# Substitutions in a nanobody against UPF0235 protein CL902_11025

Our target was UPF0235 protein CL902_11025, from Chloroflexota.

Target sequence: METQNGKPAESNSTLKIRVQPRASRNQVDGFEEDTLRLRVTAPPTEGKANAGVIALLARTLGISKSRIEIIRGHNSRDKIVSIRALTAPEVLSRIEATGID

Starting nanobody, numbered sequentially along the chain: QVQLVESGGGLVQAGGSLRLSCAASGRGYSIGNMGWYRQAPGKQRELVAAINSDGSTNYGDFVKGRFTISRGNAKNTVYLQMNSLSVEDTAVYYCAAVLAAFRRRGEPREEEYAYWGQGTQVTVSS

In silico complex, binder last:
């Protein structure tokens, strides 16, 4: 029955994404080279697409939105996202569970 | 899917050298950090060497300058040159990789590697 103090430091992931706004649906399209491609229905207007990205990733990964932050590229289709407390293998596994590109 | 295939293992006399190779294959993914781990019977798996996307390297303390990790031009291949081998180096050596889409600050911890090879045996005889 153990403890937060016995756990190692959080294993965060930082992920490069490319976002297509104004899509017909919110969808994770899969990896292409060094980038995860996403589609969101929200327009490219600042804030709306970003909220759509966070919501899509939270749903896909099964985690709260508060664990996901866009840390670079707020006004760009190419963004860098921080995901708290999931390692790269964990993120990859959850993305693959929703569908394979 | 990414598959990692190691080669170059075998039997060598103490003081000798071996060169291990690891090739990553698979489409749709680009490989970022790669590394070598080893596991001797009855021991925990431990880092031997890692190479990051920017070419920087990290080594386990026991390496003491004897091993060198390097990366092929295509970035999907990694090599481990092992010199001055001793019986304590006898182990199964595993190649491991992280996807390029995941950015890393510093050396990845073992749990961050998503892909692992099946291992190649290195046996150092006295």
């Amino acid at each position: 029955m153990e403890t937060q103090n016995g756990k190692p430091a959080e294993s965060n992931s930082t992920l490069k994404i490319r976002v297509q706004p104004r899509a017909s649906r919110n969808q994770v399209d899969g990896f292409e080279e060094d980038t995860l491609r996403l589609r969101v229905t929200a327009p490219p207007t600042e804030g709306k697409a970003n909220a759509g990205v966070i919501a899509l990733l939270a749903r896909t990964l099964g985690i709260s939105k508060s664990r996901i932050e866009i840390i670079r590229g707020h006004n760009s289709r190419d963004k860098i996202v921080s995901i708290r407390a999931l390692t790269a293998p964990e993120v990859l596994s959850r993305i693959e569970a929703t569908g394979i590109d | 899917q990414v598959q990692l295939v190691e080669s170059g293992g075998g039997l060598v006399q103490a003081g000798g050298s071996l060169r291990l190779s690891c090739a990553a294959s698979g489409r749709g993914y680009s490989i970022g950090n790669m590394g070598w781990y080893r596991q001797a019977p009855g021991k925990q798996r431990e880092l031997v060497a890692a190479i990051n996307s920017d070419g920087s390297t990290n080594y386990g303390d026991f390496v003491k300058g004897r091993f060198t990790i390097s990366r092929g031009n295509a970035k999907n291949t990694v090599y481990l040159q092992m010199n001055s081998l001793s019986v304590e180096d006898t182990a199964v050596y595993y190649c491991a990789a992280v996807l390029a889409a995941f950015r890393r600050r510093g050396e990845p911890r073992e749990e961050e590697y998503a892909y692992w090879g099946q291992g190649t045996q290195v046996t150092v005889s006295s």

Every structure and outcome that follows was predicted by computation, and none was checked in the laboratory.

## 1. A101W

We began in the binder's CDR3 with A101W, which came out far behind the starting design, our first reference, in the prediction. A101 had formed a backbone hydrogen bond with target K16 while resting against target F31 and D34. With tryptophan there, the nanobody could not be placed reliably. Backbone pairing draws two chains close together, so there was probably little room for so large a ring.

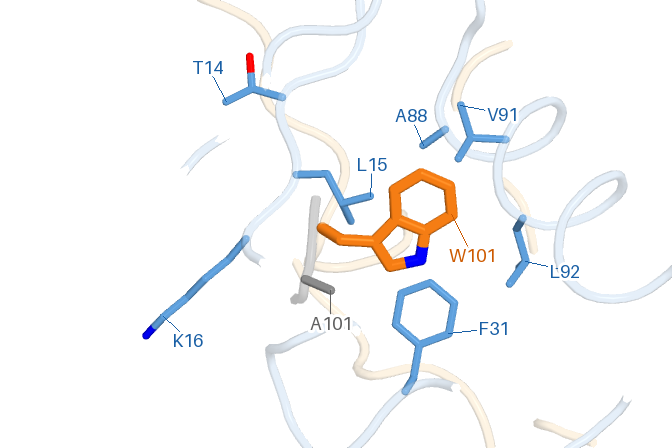
A101W laid onto the reference pose, with the old side chain gray, the new one orange and target residues, including K16 and F31, blue. Only one of the repeated predictions is pictured each time, with dashes for its possible hydrogen bonds; some don't hold up in repeat predictions, and the text doesn't count them.

## 2. A101T

With A101T, predicted binding was also sharply reduced. Where alanine had nestled against target F31 and D34, threonine gave no dependable complex. Threonine is only modestly larger, but it branches right beside the backbone and adds a hydroxyl, and either feature might have been awkward in a snug site.

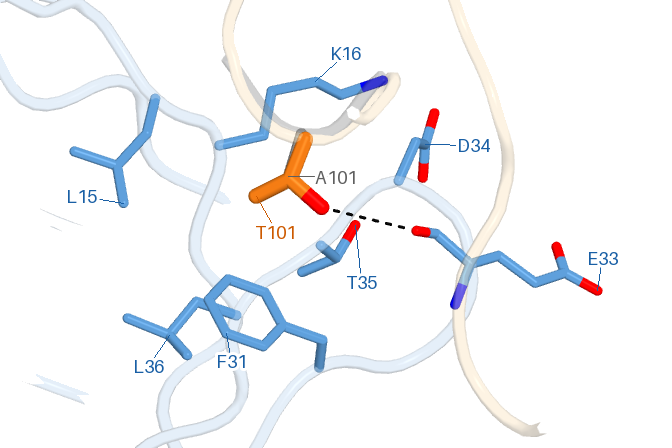
A101T among target K16, F31, D34 and T35.

## 3. E107F

E107F, further along CDR3, was predicted to be helpful, and this mutant became the reference. Neither the glutamate nor the phenylalanine kept up any contact with the target, so the contacts did not explain the gain. Removing a negative charge or altering the loop's preferred shape might have mattered, but those remained guesses.

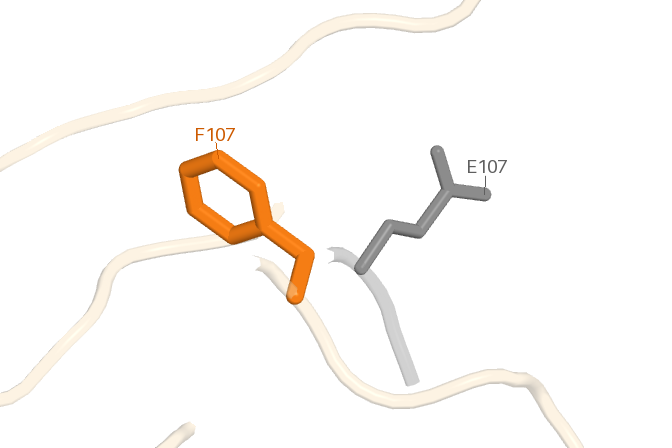
E107F, with no target residue near enough to be drawn.

## 4. F102V

Predicted binding fell steeply with F102V. In the reference, this CDR3 phenylalanine lay among target L15 and F31, on strands, and A88, V91 and L92, on a helix. The valine mutant had no convincing bound arrangement. Since valine is also hydrophobic, the likely problem was reach: a short side chain could not span the patch as the ring did.

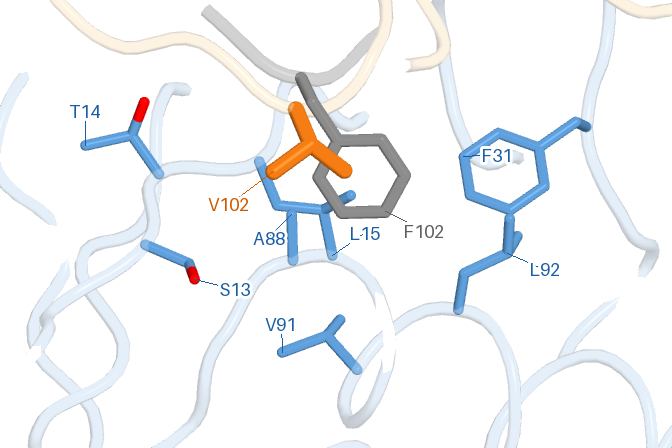
F102V surrounded by target L15, F31, A88, V91 and L92.

## 5. G28N

Over in CDR1, G28N left predicted binding essentially unchanged. Glycine had made a backbone hydrogen bond with target E33, and asparagine kept it while adding a side-chain hydrogen bond to the same residue. Why was there no gain? Polar groups give up bonds to water when they pair, so the trade may have been about even. The reference kept G28.

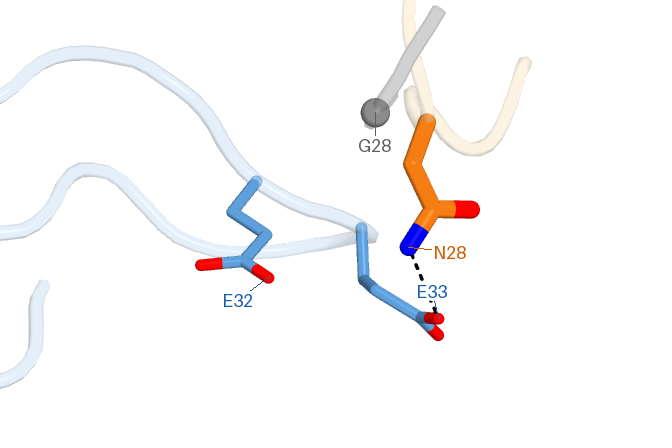
G28N beside target E32 and E33.

## 6. A101K

A101K, back in CDR3, was predicted to be very harmful. In the current reference, the alanine paired with the backbone of target K16 and touched target F31, D34 and T35. You might have expected lysine to suit the acidic stretch from target E32 to D34, yet no reliable complex emerged. Its size probably outweighed any attraction between charges.

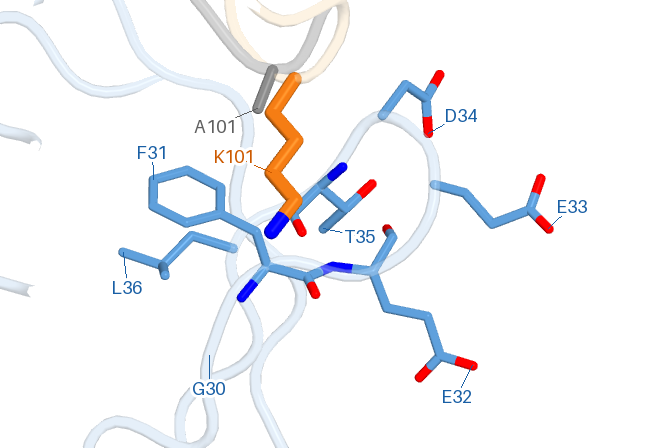
A101K laid onto the reference pose, near target F31, E32, E33 and D34.

## 7. A101L

The A101L mutant finished far behind in the prediction. Alanine's close fit against target F31, D34 and T35 gave way to an uncertain placement of the binder. Leucine is nonpolar like alanine, so charge and polarity could not be blamed here, and bulk looked like the common difficulty.

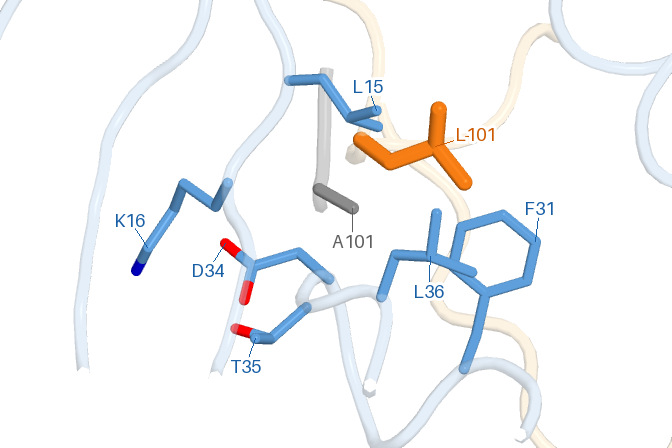
A101L with target K16, F31, D34 and T35.

## 8. A114V

A114V, near the end of CDR3, reduced predicted binding and was not kept. Alanine had rested on target P89. Valine reached target A88 and L92 as well, and elsewhere binder S30 picked up a contact with target D34. Those additions did not account for the loss. Perhaps the branched side chain nudged the loop away from its best fit against the helix.

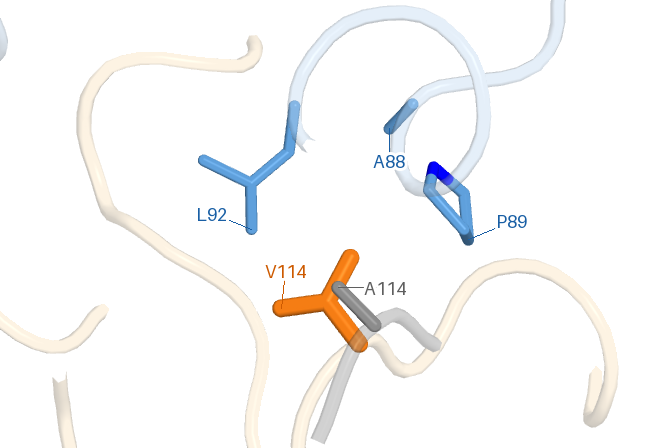
A114V against target A88, P89 and L92.

## 9. F102S

F102S was predicted to do severe harm. The ring that had bridged target L15, F31 and the helix was replaced by a small polar group, and the model found no trustworthy pose. Taken with the valine mutant, this suggested that the patch needed a large nonpolar side chain to cover it.

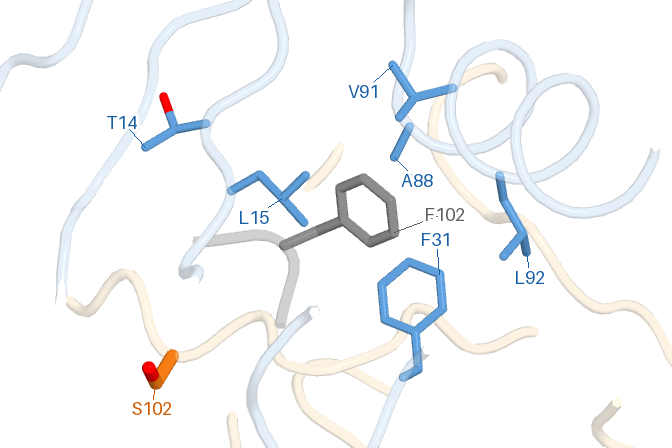
F102S laid onto the reference pose, among target L15, F31, A88 and V91.

## 10. L99Y

For L99Y, also in CDR3, predicted binding was greatly reduced. Leucine had lain against target F31 and L92, part of the same hydrophobic surface used by binder F102. With tyrosine, the binding geometry became uncertain. Its longer, rigid ring and polar tip may have been a poor match for that space.

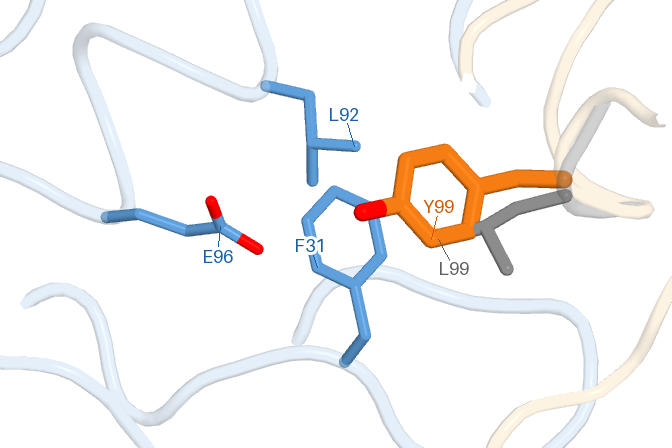
L99Y laid onto the reference pose, beside target F31, L92 and E96.

## 11. L99T

L99T likewise trailed the reference by a wide margin in the prediction. No credible complex remained to compare with leucine's packing on target F31 and L92. Threonine is shorter and more polar, so a smaller and a larger replacement had now both fared badly. The site appeared to favor leucine's intermediate size and purely hydrocarbon character.

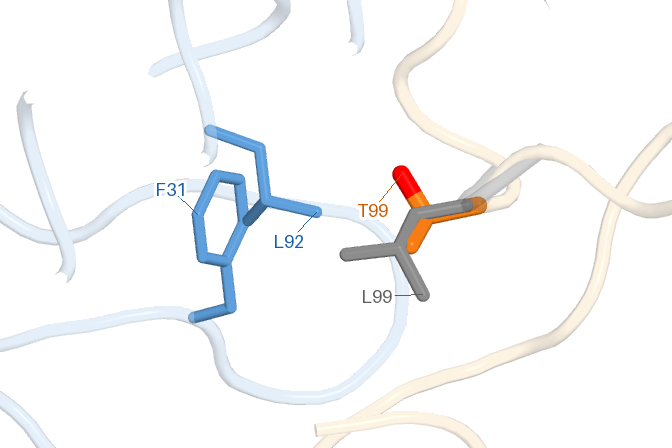
L99T next to target F31 and L92.

## 12. Y29S

In CDR1, Y29S was predicted to be harmless, though it offered no advantage. Tyrosine only grazed target E33 in this reference, and serine made similarly faint contact with target F31 and E33. Losing a whole aromatic ring at no evident cost suggested that it had contributed little. The reference stayed as it was.

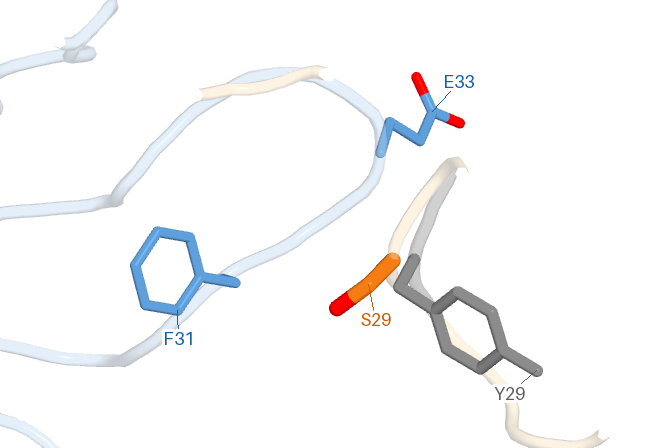
Y29S near target F31 and E33.

## 13. A101I

A101I brought a large drop in predicted binding. Alanine had sat against target F31, D34 and T35 with its backbone bonded to target K16, whereas the isoleucine mutant could not be positioned with confidence. Isoleucine combines leucine's volume with threonine's branching, so crowding was again the likely cause.

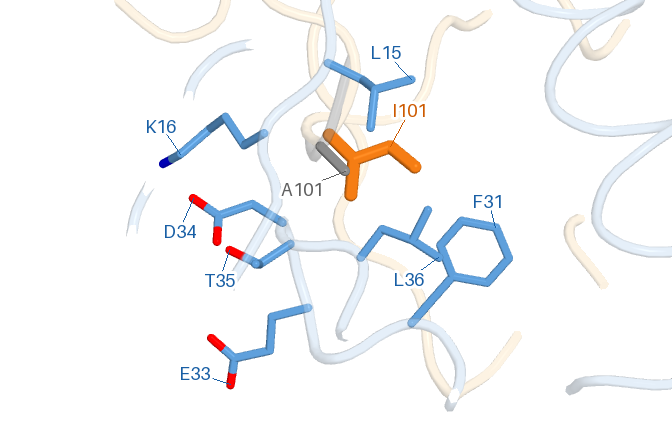
A101I amid target K16, F31, D34 and T35.

## 14. A101Y

The prediction put A101Y far behind as well. It yielded no settled complex in which to look for alanine's hydrogen bond to target K16 or its packing on target F31. Aromatic, aliphatic, polar and charged replacements had all fared alike, and every one was larger than alanine. A limit on space was the simplest reading.

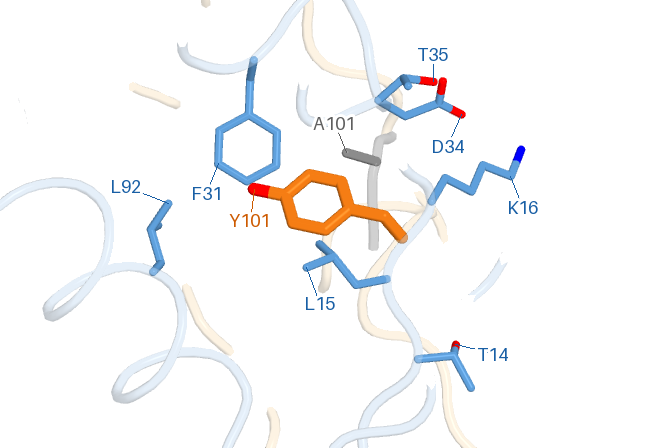
A101Y with target L15, K16, F31 and D34.

## 15. R103I

R103I, in CDR3, improved predicted binding and joined E107F in the reference. Arginine had formed a backbone hydrogen bond with target T14 and lain against target T14 and K16, bringing its positive charge close to that of the lysine. Isoleucine preserved the bond and the packing, and also touched target I80.

The gain plausibly came from relieving repulsion while presenting a compact nonpolar surface to the target's strands. Isoleucine also favors an extended backbone, which suits strand pairing. This mutant alone could not separate those effects.

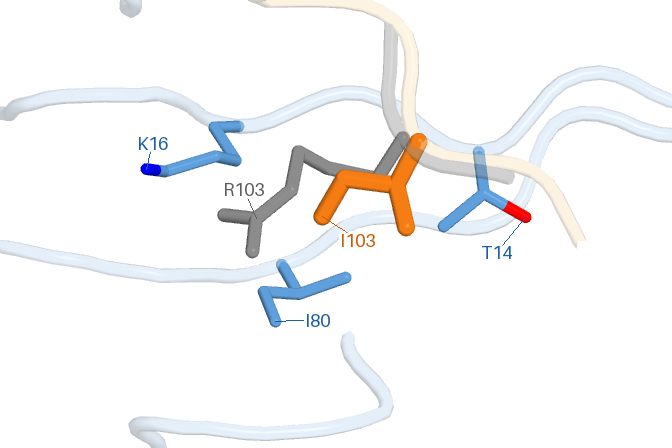
R103I alongside target T14, K16 and I80.

## 16. A100V

A100V was predicted to be harmful, so alanine stayed at this CDR3 position. Both side chains leaned on target D34, and the contacts offered no clear explanation. Valine may have crowded the aspartate or shielded it from water without offering a polar partner in return.

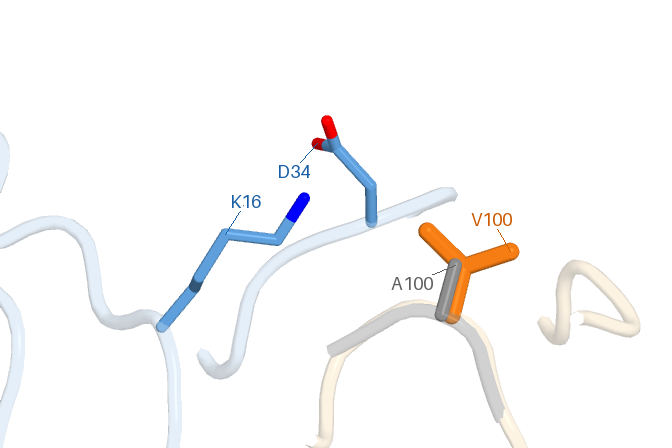
A100V close to target K16 and D34.

## 17. R104F

The CDR3 substitution R104F came out ahead in the prediction and was carried forward with E107F and R103I. Arginine had merely brushed target A88, and phenylalanine did no more, so there was no new packing to credit. An effect on the loop's shape or charge was possible, but the cause remained unclear.

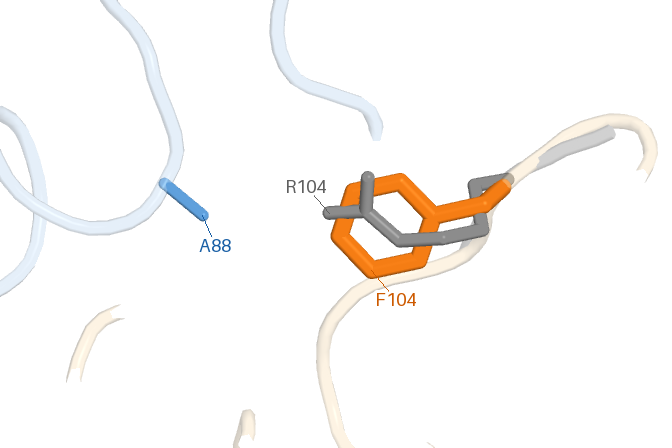
R104F in the vicinity of target A88.

## 18. Y29N

Predicted binding was about the same with Y29N, and the substitution was not adopted. In the updated reference, the CDR1 tyrosine rested on target F31, while asparagine only skimmed target F31, E32 and E33. Even when the ring did pack, then, its contact seemed dispensable.

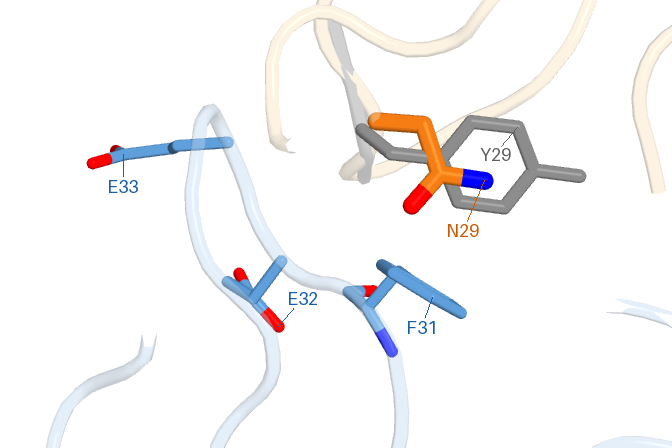
Y29N beside target F31, E32 and E33.

## 19. Y29F

Y29F came out level with the reference in the prediction, and tyrosine was retained. Phenylalanine lay against target F31 just as tyrosine had, which suggested that the hydroxyl added little. That agreed with the tolerance seen for serine and asparagine.

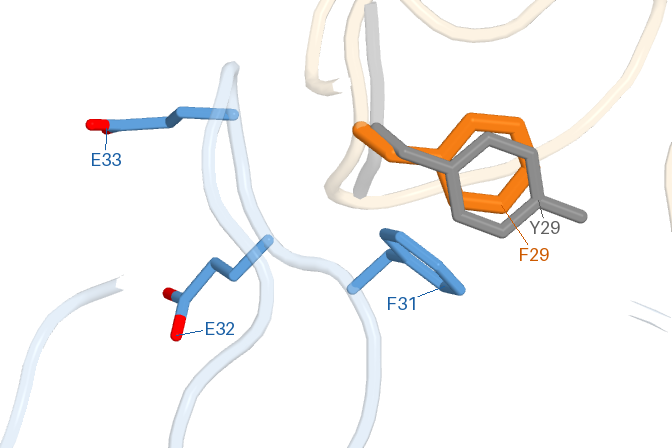
Y29F with target F31, E32 and E33.

## What the predictions favored

The best design overall was R103I/R104F/E107F. It came out far ahead of the start in the prediction, and its interface was modelled with confidence.

Final sequence: QVQLVESGGGLVQAGGSLRLSCAASGRGYSIGNMGWYRQAPGKQRELVAAINSDGSTNYGDFVKGRFTISRGNAKNTVYLQMNSLSVEDTAVYYCAAVLAAFIFRGFPREEEYAYWGQGTQVTVSS

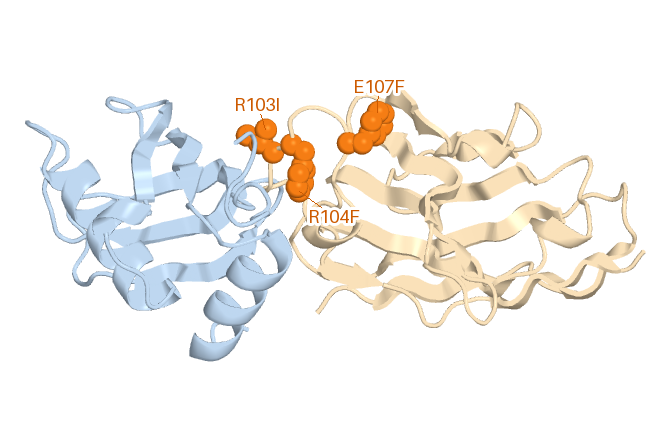
The whole final complex, with the target pale blue, the binder pale orange and the side chains of R103I/R104F/E107F as orange spheres.

So what did this target want from a binder? The predictions favored a CDR3 that paired its backbone with a target strand, binder A101 with target K16 and binder I103 with target T14, while covering the neighboring hydrophobic patch. On the binder, that meant a very small side chain at 101, a large nonpolar ring at 102 and a medium aliphatic leucine at 99. Alanine was preferred to valine at 100 and 114, and uncharged isoleucine to arginine at 103, next to target K16.

Around that core, binder G28 and S30 bonded to the backbone of target E33, binder R109 bonded to target S11, and binder Y115 lay on target L92, although of these only G28 was varied. Binder positions 28 and 29 accepted every substitution tried. Phenylalanine was favored at binder positions 104 and 107, for reasons the contacts did not reveal.

The things to avoid, according to the predictions, were added bulk at binder positions 100, 114 and above all 101, a small side chain at 102, a polar replacement of different size at 99, and probably a positive charge at 103. Extra contacts alone were no guarantee of better predicted binding, and the fit of each side chain to its space appeared to matter more.